Side-chain substitutions in a minibinder against a Campylobacter cyclophilin domain protein

The site on this Campylobacter cyclophilin domain protein posed a mixed chemical problem. Its strands and loops presented aromatic rings and prolines alongside charged and polar groups, so a binder had to cover nonpolar surface while leaving the polar groups suitably partnered.

Target sequence: MKIVFITQSGKVFATLNDSKISRDFYSLLPLKIELKDYAGAEKYAKLARPLDIRDEPSTDGKKGDISYFAPWGNFVIYYKNQPFYEGIIRLGRFDGDFNAVINSKNVEIKVVK

Starting binder sequence: SRRRRILGQLEFLFESFRDHLRHLQGAVRRARESGSEEDIADAEEASEMFAVFLVFFAKNYDRLRRKLAQ

Folding the sequences together gives this model.
Amino acid sequence: MKIVFITQSGKVFATLNDSKISRDFYSLLPLKIELKDYAGAEKYAKLARPLDIRDEPSTDGKKGDISYFAPWGNFVIYYKNQPFYEGIIRLGRFDGDFNAVINSKNVEIKVVK
Amino acid sequence: SRRRRILGQLEFLFESFRDHLRHLQGAVRRARESGSEEDIADAEEASEMFAVFLVFFAKNYDRLRRKLAQ
């Protein structure tokens, strides 16, 4: 499932996994979100509702991952690798360079046909 | 080697701990200095996030500690 981030600096493309949680996230689009920085490693925003995490394996946070942090209900973008992976569920990854997203405070996320 | 990989994973975990702690420390300092409602709310959020992180840190540290002893 392809998605696009609309930023003031341009469009950034990403690909979601074909999983229950990724389809649940996809169903929320379009979204307008304000990204906050955490620990110099990730951008995050709290979702309006929790995602369905049933049968979803946890993973680590790798640079370029688009993830969901279940304990806090956060949408997360990693821009620095993190060893912390319990409760992190990867939704997908950016297709390439994503600096325009991590340098933006506000982004809109849309589906790509 | 296996032991060298585990030690590298421990170093990475410790770097992550430092980053998480520094984030909380910064938020608390700003709230104390400004007294603003926004900064206080940010410090409360950072504190909750750090509490969740501590649970995962402890689990990951204990797992790596055991593997190193093997």

All complexes were modelled, and every binding outcome was a prediction, not a measurement. The 70-residue binder met the target through helix 1 (including positions 12 to 23) and helix 2 (including positions 45 to 60). Each step altered the parent sequence, the best design up to that point, and was compared with it.

Step 1, p.Asp19Glu + p.Lys59Arg, changed binder residues that formed salt bridges with target Lys80 and Glu86, respectively. Predicted affinity decreased, and no reliable binding arrangement emerged. Both charges were conserved, suggesting that side-chain geometry mattered at one or both positions.

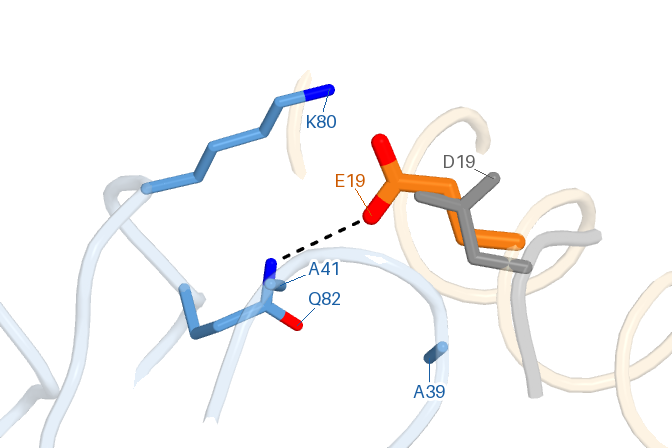
The p.Asp19Glu substitution near target Lys80 and Gln82, with the old side chain gray, the new one orange and target residues blue. In every panel, a dashed line is a polar contact in that particular model; the description keeps to bonds found in a majority of the models.

In step 2, p.Phe12Tyr + p.Lys59Tyr replaced a ring resting on target Asn81, Gln82 and Pro83, and the lysine paired with target Glu86. The variant ranked lower, and its placement was uncertain. Either the added hydroxyl at position 12 or the missing charge at 59 could have been responsible.

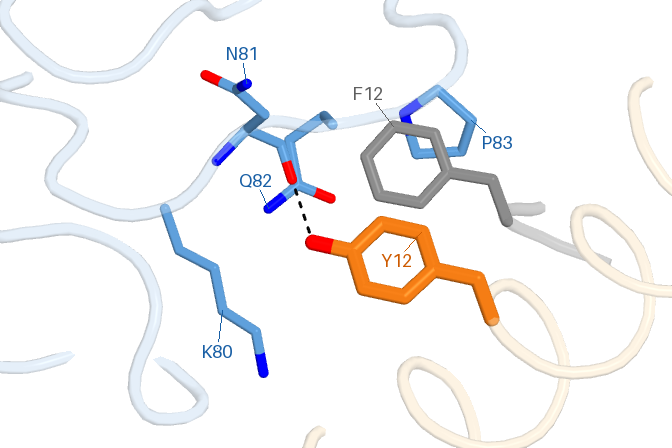
The p.Phe12Tyr substitution beside target Asn81, Gln82 and Pro83.

Step 3 introduced p.Glu45Asn, where the glutamate formed a salt bridge with target Lys36 and both touched and hydrogen-bonded to Tyr44. This design was expected to be a weaker binder. Asparagine is shorter and neutral, but without a dependable model of the complex the cause remained open.

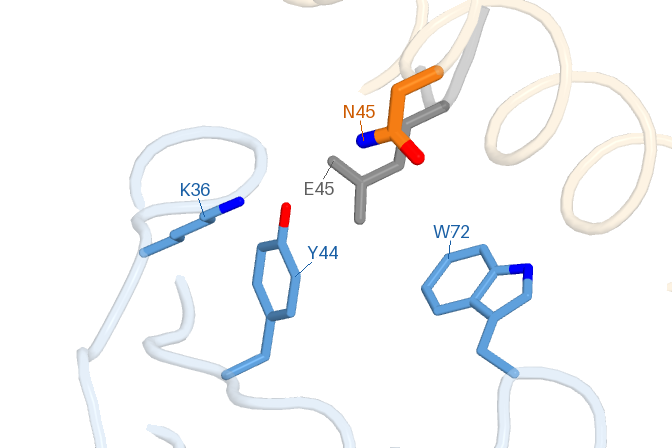
The p.Glu45Asn substitution with target Lys36, Tyr44 and Trp72.

Step 4, p.Phe12His, exchanged the ring lying against the target's Asn81 to Pro83 loop. Predicted affinity fell, and the binder could not be positioned with confidence. A polar imidazole may have been a poor cover for the proline and its neighbours.

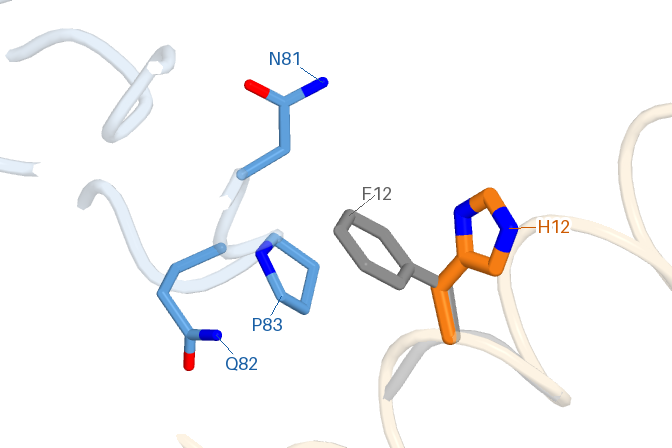
The p.Phe12His variant overlaid on the earlier design's pose, near target Asn81, Gln82 and Pro83.

Step 5 placed p.Phe12Leu at the same loop contact. The variant ranked higher and became the parent sequence. Leu12 touched the same target residues, while binder Val52 lost contact with target Phe69. A smaller, nonpolar side chain apparently suited this loop better than any of the rings tried.

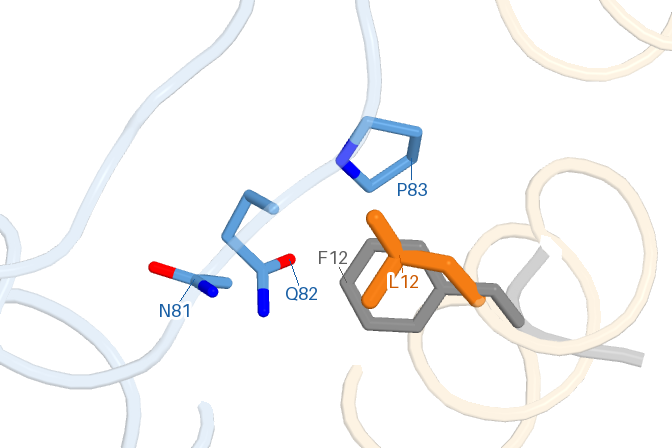
The p.Phe12Leu substitution beside target Asn81, Gln82 and Pro83.

Step 6 combined p.Ser16Met + p.Asp19Trp. The serine hydrogen-bonded to target Gln82 and Tyr85 and touched Pro83, while the aspartate paired with Lys80. Predicted affinity decreased sharply, with no credible docking. Replacing small polar groups with bulky ones probably disrupted this network, although the two effects could not be separated.

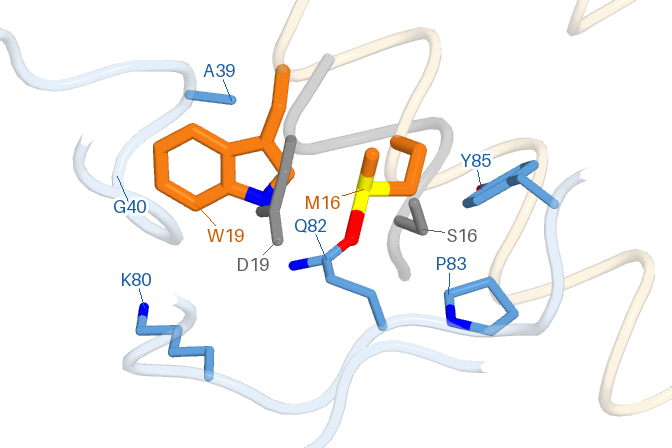
The p.Ser16Met + p.Asp19Trp substitutions near target Lys80, Gln82, Pro83 and Tyr85.

In step 7, p.His23Met + p.Glu45Phe altered a histidine that lay against target Tyr38 and Ala39 and hydrogen-bonded to the Ala39 backbone, and the glutamate engaging Lys36 and Tyr44. The pair ranked far lower and gave no trustworthy complex. Neither replacement could reproduce the original polar bonds, but which mattered more was unresolved.

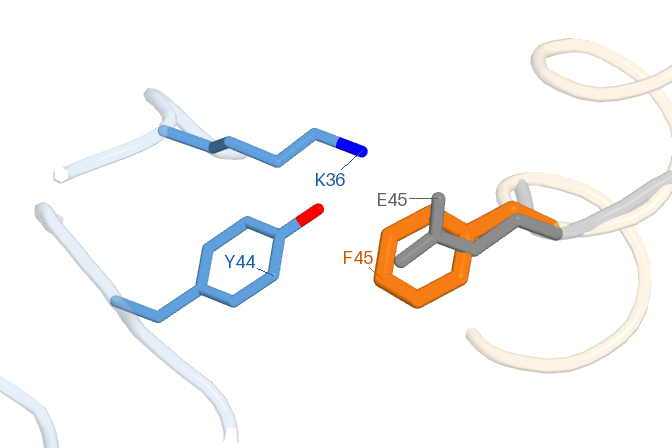
The p.Glu45Phe substitution overlaid on the earlier design's pose, near target Lys36 and Tyr44.

Step 8, p.Phe56Leu, changed a ring in contact with target Phe69, Pro71, Tyr85 and Glu86. The result was expected to be a much stronger binder and was carried forward. Leu56 kept these contacts except Pro71; elsewhere, binder Glu48 gained contact with target Trp72 and binder Met49 left Tyr44. Reduced bulk may have let helix 2 settle more comfortably against the aromatic surface.

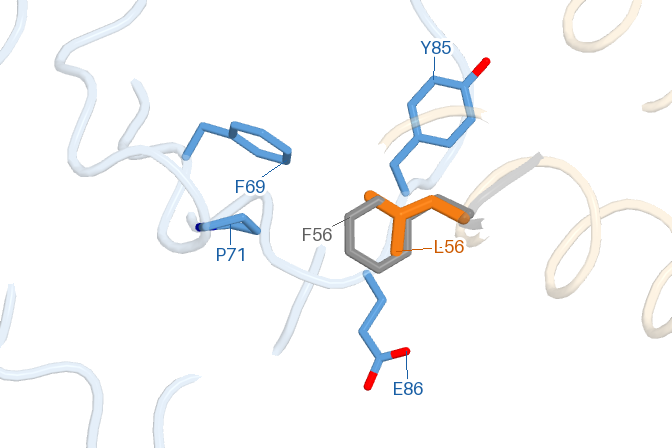
The p.Phe56Leu substitution among target Phe69, Pro71, Tyr85 and Glu86.

Step 9 applied p.Val52Ile to a residue resting on target Trp72. The ranking was essentially unchanged, and valine was retained. Ile52 also reached target Pro71, while binder Glu15 lost its packing against Lys80. The extra carbon seemed to fit without adding anything useful.

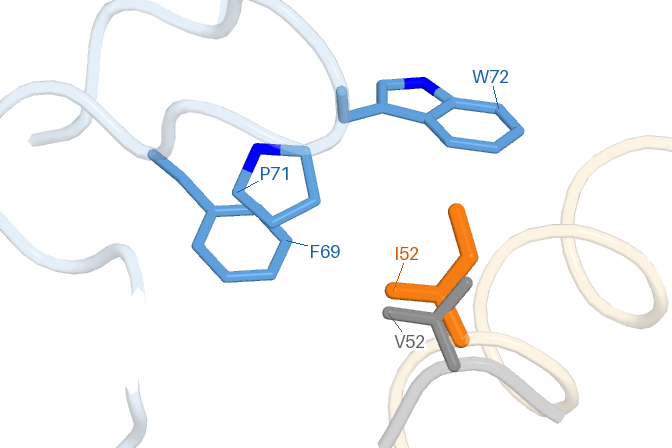
The p.Val52Ile substitution near target Phe69, Pro71 and Trp72.

Step 10, p.Asp19His, replaced the aspartate paired with target Lys80. Predicted affinity dropped steeply. His19 only grazed target Ala39, and binder Glu15 also lost its salt bridge to Lys80. Leaving that lysine without either acidic partner was the likely cost.

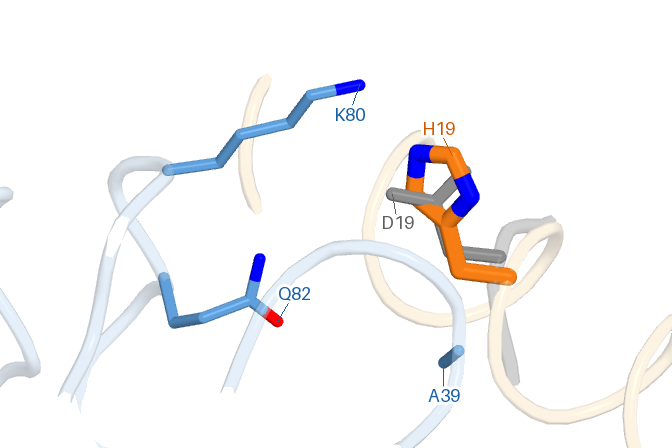
The p.Asp19His substitution near target Ala39, Lys80 and Gln82.

In step 11, p.Met49Arg changed a side chain lying against target Tyr38 and Trp72. The variant ranked about level with the parent sequence and was not kept. Arg49 preserved both contacts and added a salt bridge to target Glu42, whose benefit may have been offset by the cost of stripping water from the charges.

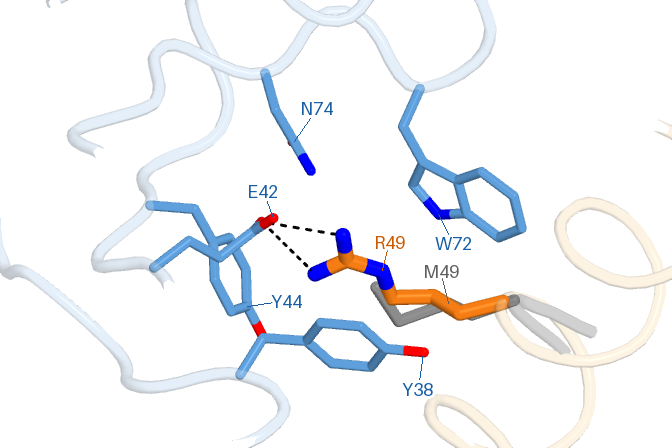
The p.Met49Arg substitution with target Tyr38, Glu42 and Trp72.

Step 12 introduced p.Glu48Tyr at another contact with target Trp72. Predicted affinity held steady, so glutamate stayed. Tyr48 still touched the tryptophan, and binder Glu15 no longer lay against target Lys80. Position 48 appeared to need neither a charge nor a ring specifically.

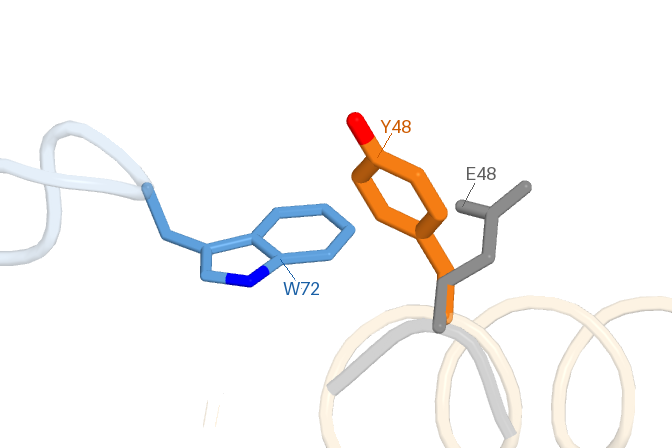
The p.Glu48Tyr substitution beside target Trp72.

Step 13, p.Ser16Asp, altered the serine that touched target Pro83 and hydrogen-bonded to Gln82 and Tyr85. This design was expected to be a far weaker binder. Asp16 touched Pro83 and Tyr85 and kept the Tyr85 bond, but lost the one to Gln82; binder Glu15 also lost packing against Lys80. The site probably required a small, neutral hydroxyl and accommodated a charge poorly.

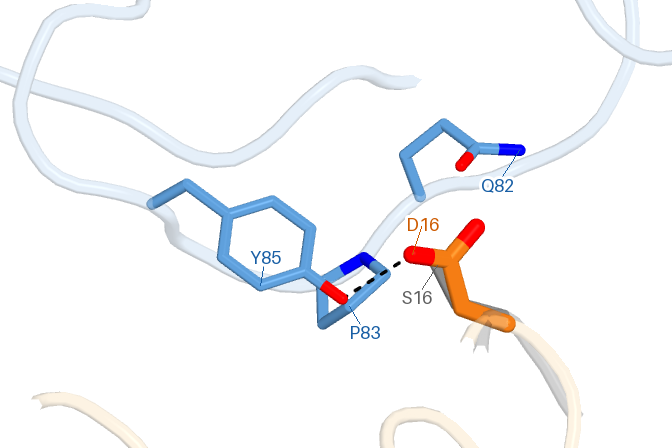
The p.Ser16Asp substitution near target Gln82, Pro83 and Tyr85.

In step 14, p.His23Leu replaced the histidine contacting target Tyr38 and Ala39. The variant ranked lower. Leu23 retained only Tyr38, and packing of binder Glu15 and Glu48 against target Lys80 and Trp72, respectively, disappeared. Nonpolar contact apparently could not compensate for the lost hydrogen bond to the Ala39 backbone.

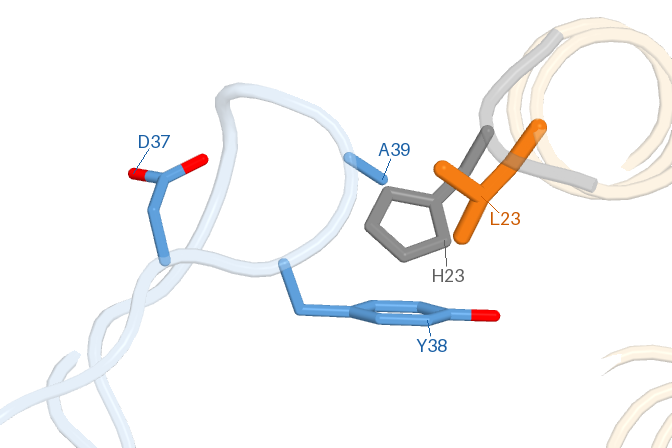
The p.His23Leu substitution near target Asp37, Tyr38 and Ala39.

Step 15 combined p.Val52Thr + p.Asn60Gln. The valine touched target Trp72, while the asparagine touched Phe84 and hydrogen-bonded to its backbone. Predicted affinity increased, and both substitutions entered the parent sequence. Thr52 kept the Trp72 contact and added a hydrogen bond to it; Gln60 stayed against Phe84 without the backbone bond. A hydroxyl on a valine-sized side chain plausibly helped, but neither substitution was tested alone.

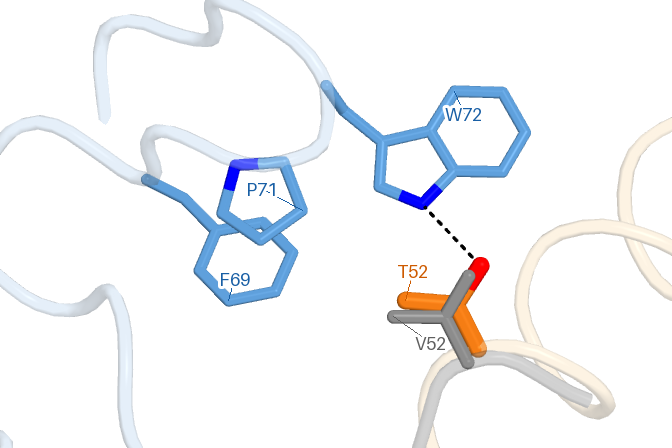
The p.Val52Thr substitution near target Phe69, Pro71 and Trp72.

Step 16 applied p.Gln60Leu to the residue resting on target Phe84. A weaker binder was predicted. Leu60 touched both Phe84 and Pro83, while binder Leu13 lost Pro83, suggesting that the new leucine displaced an existing contact.

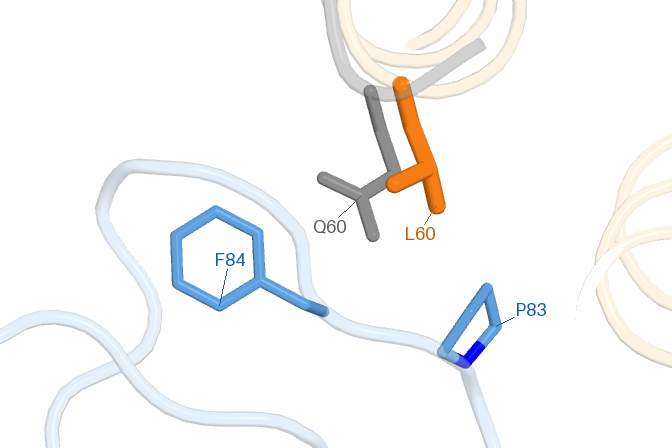
The p.Gln60Leu substitution beside target Pro83 and Phe84.

Step 17, p.Glu45Thr, replaced the glutamate bonded to target Lys36 and Tyr44. The ranking barely moved, and the parent sequence stood. Thr45 lost both bonds and merely brushed target Trp72, while binder Asp19 gained contact with Ala39. Those bonds thus seemed dispensable here; the contacts did not explain why asparagine had fared worse in the starting sequence.

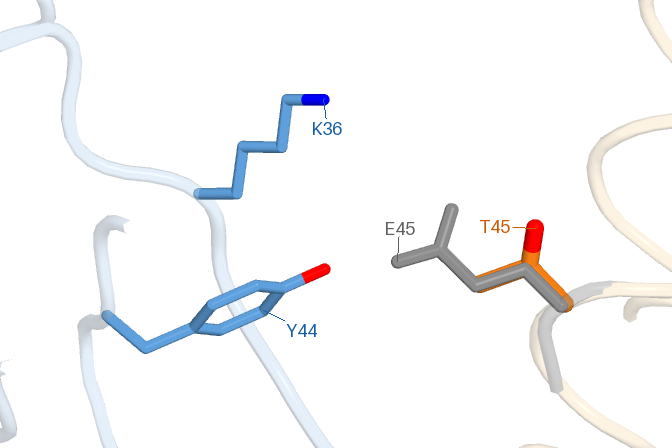
The p.Glu45Thr substitution with target Lys36 and Tyr44.

The best design overall came from step 15 and carried p.Phe12Leu + p.Val52Thr + p.Phe56Leu + p.Asn60Gln. It ranked far higher than the starting binder, and its interface was modelled with confidence.

Final binder sequence: SRRRRILGQLELLFESFRDHLRHLQGAVRRARESGSEEDIADAEEASEMFATFLVLFAKQYDRLRRKLAQ

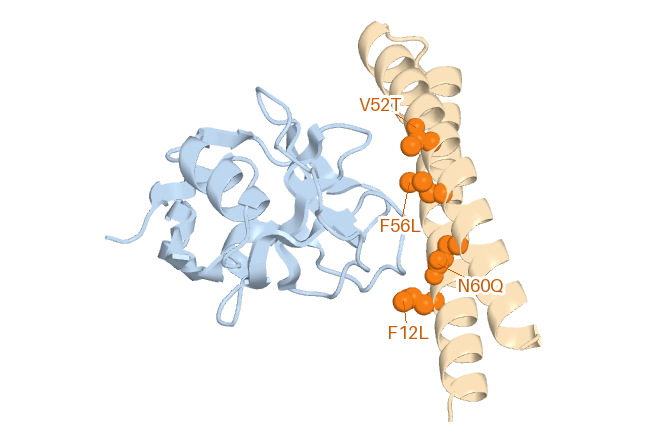
The whole final complex, with the target pale blue, the binder pale orange and side chains differing from the start as orange spheres.

The predictions favoured leucine over phenylalanine at binder position 12, against the target's Asn81 to Pro83 loop, and especially at 56, against Phe69 and Tyr85. They also favoured precise polar partners on helix 1: a small hydroxyl at 16 for target Gln82 and Tyr85, aspartate at 19 for Lys80, and histidine at 23 for the Ala39 backbone. On helix 2, Thr52 and Gln60 were favoured as a pair, and Lys59 remained opposite target Glu86, though it was never varied alone. Positions 48 and 49 tolerated the replacements tried, while 45 gave mixed results. The changes to avoid were rings at 12 and 56, charge at 16, loss of the acid at 19, and leucine at 23 or 60.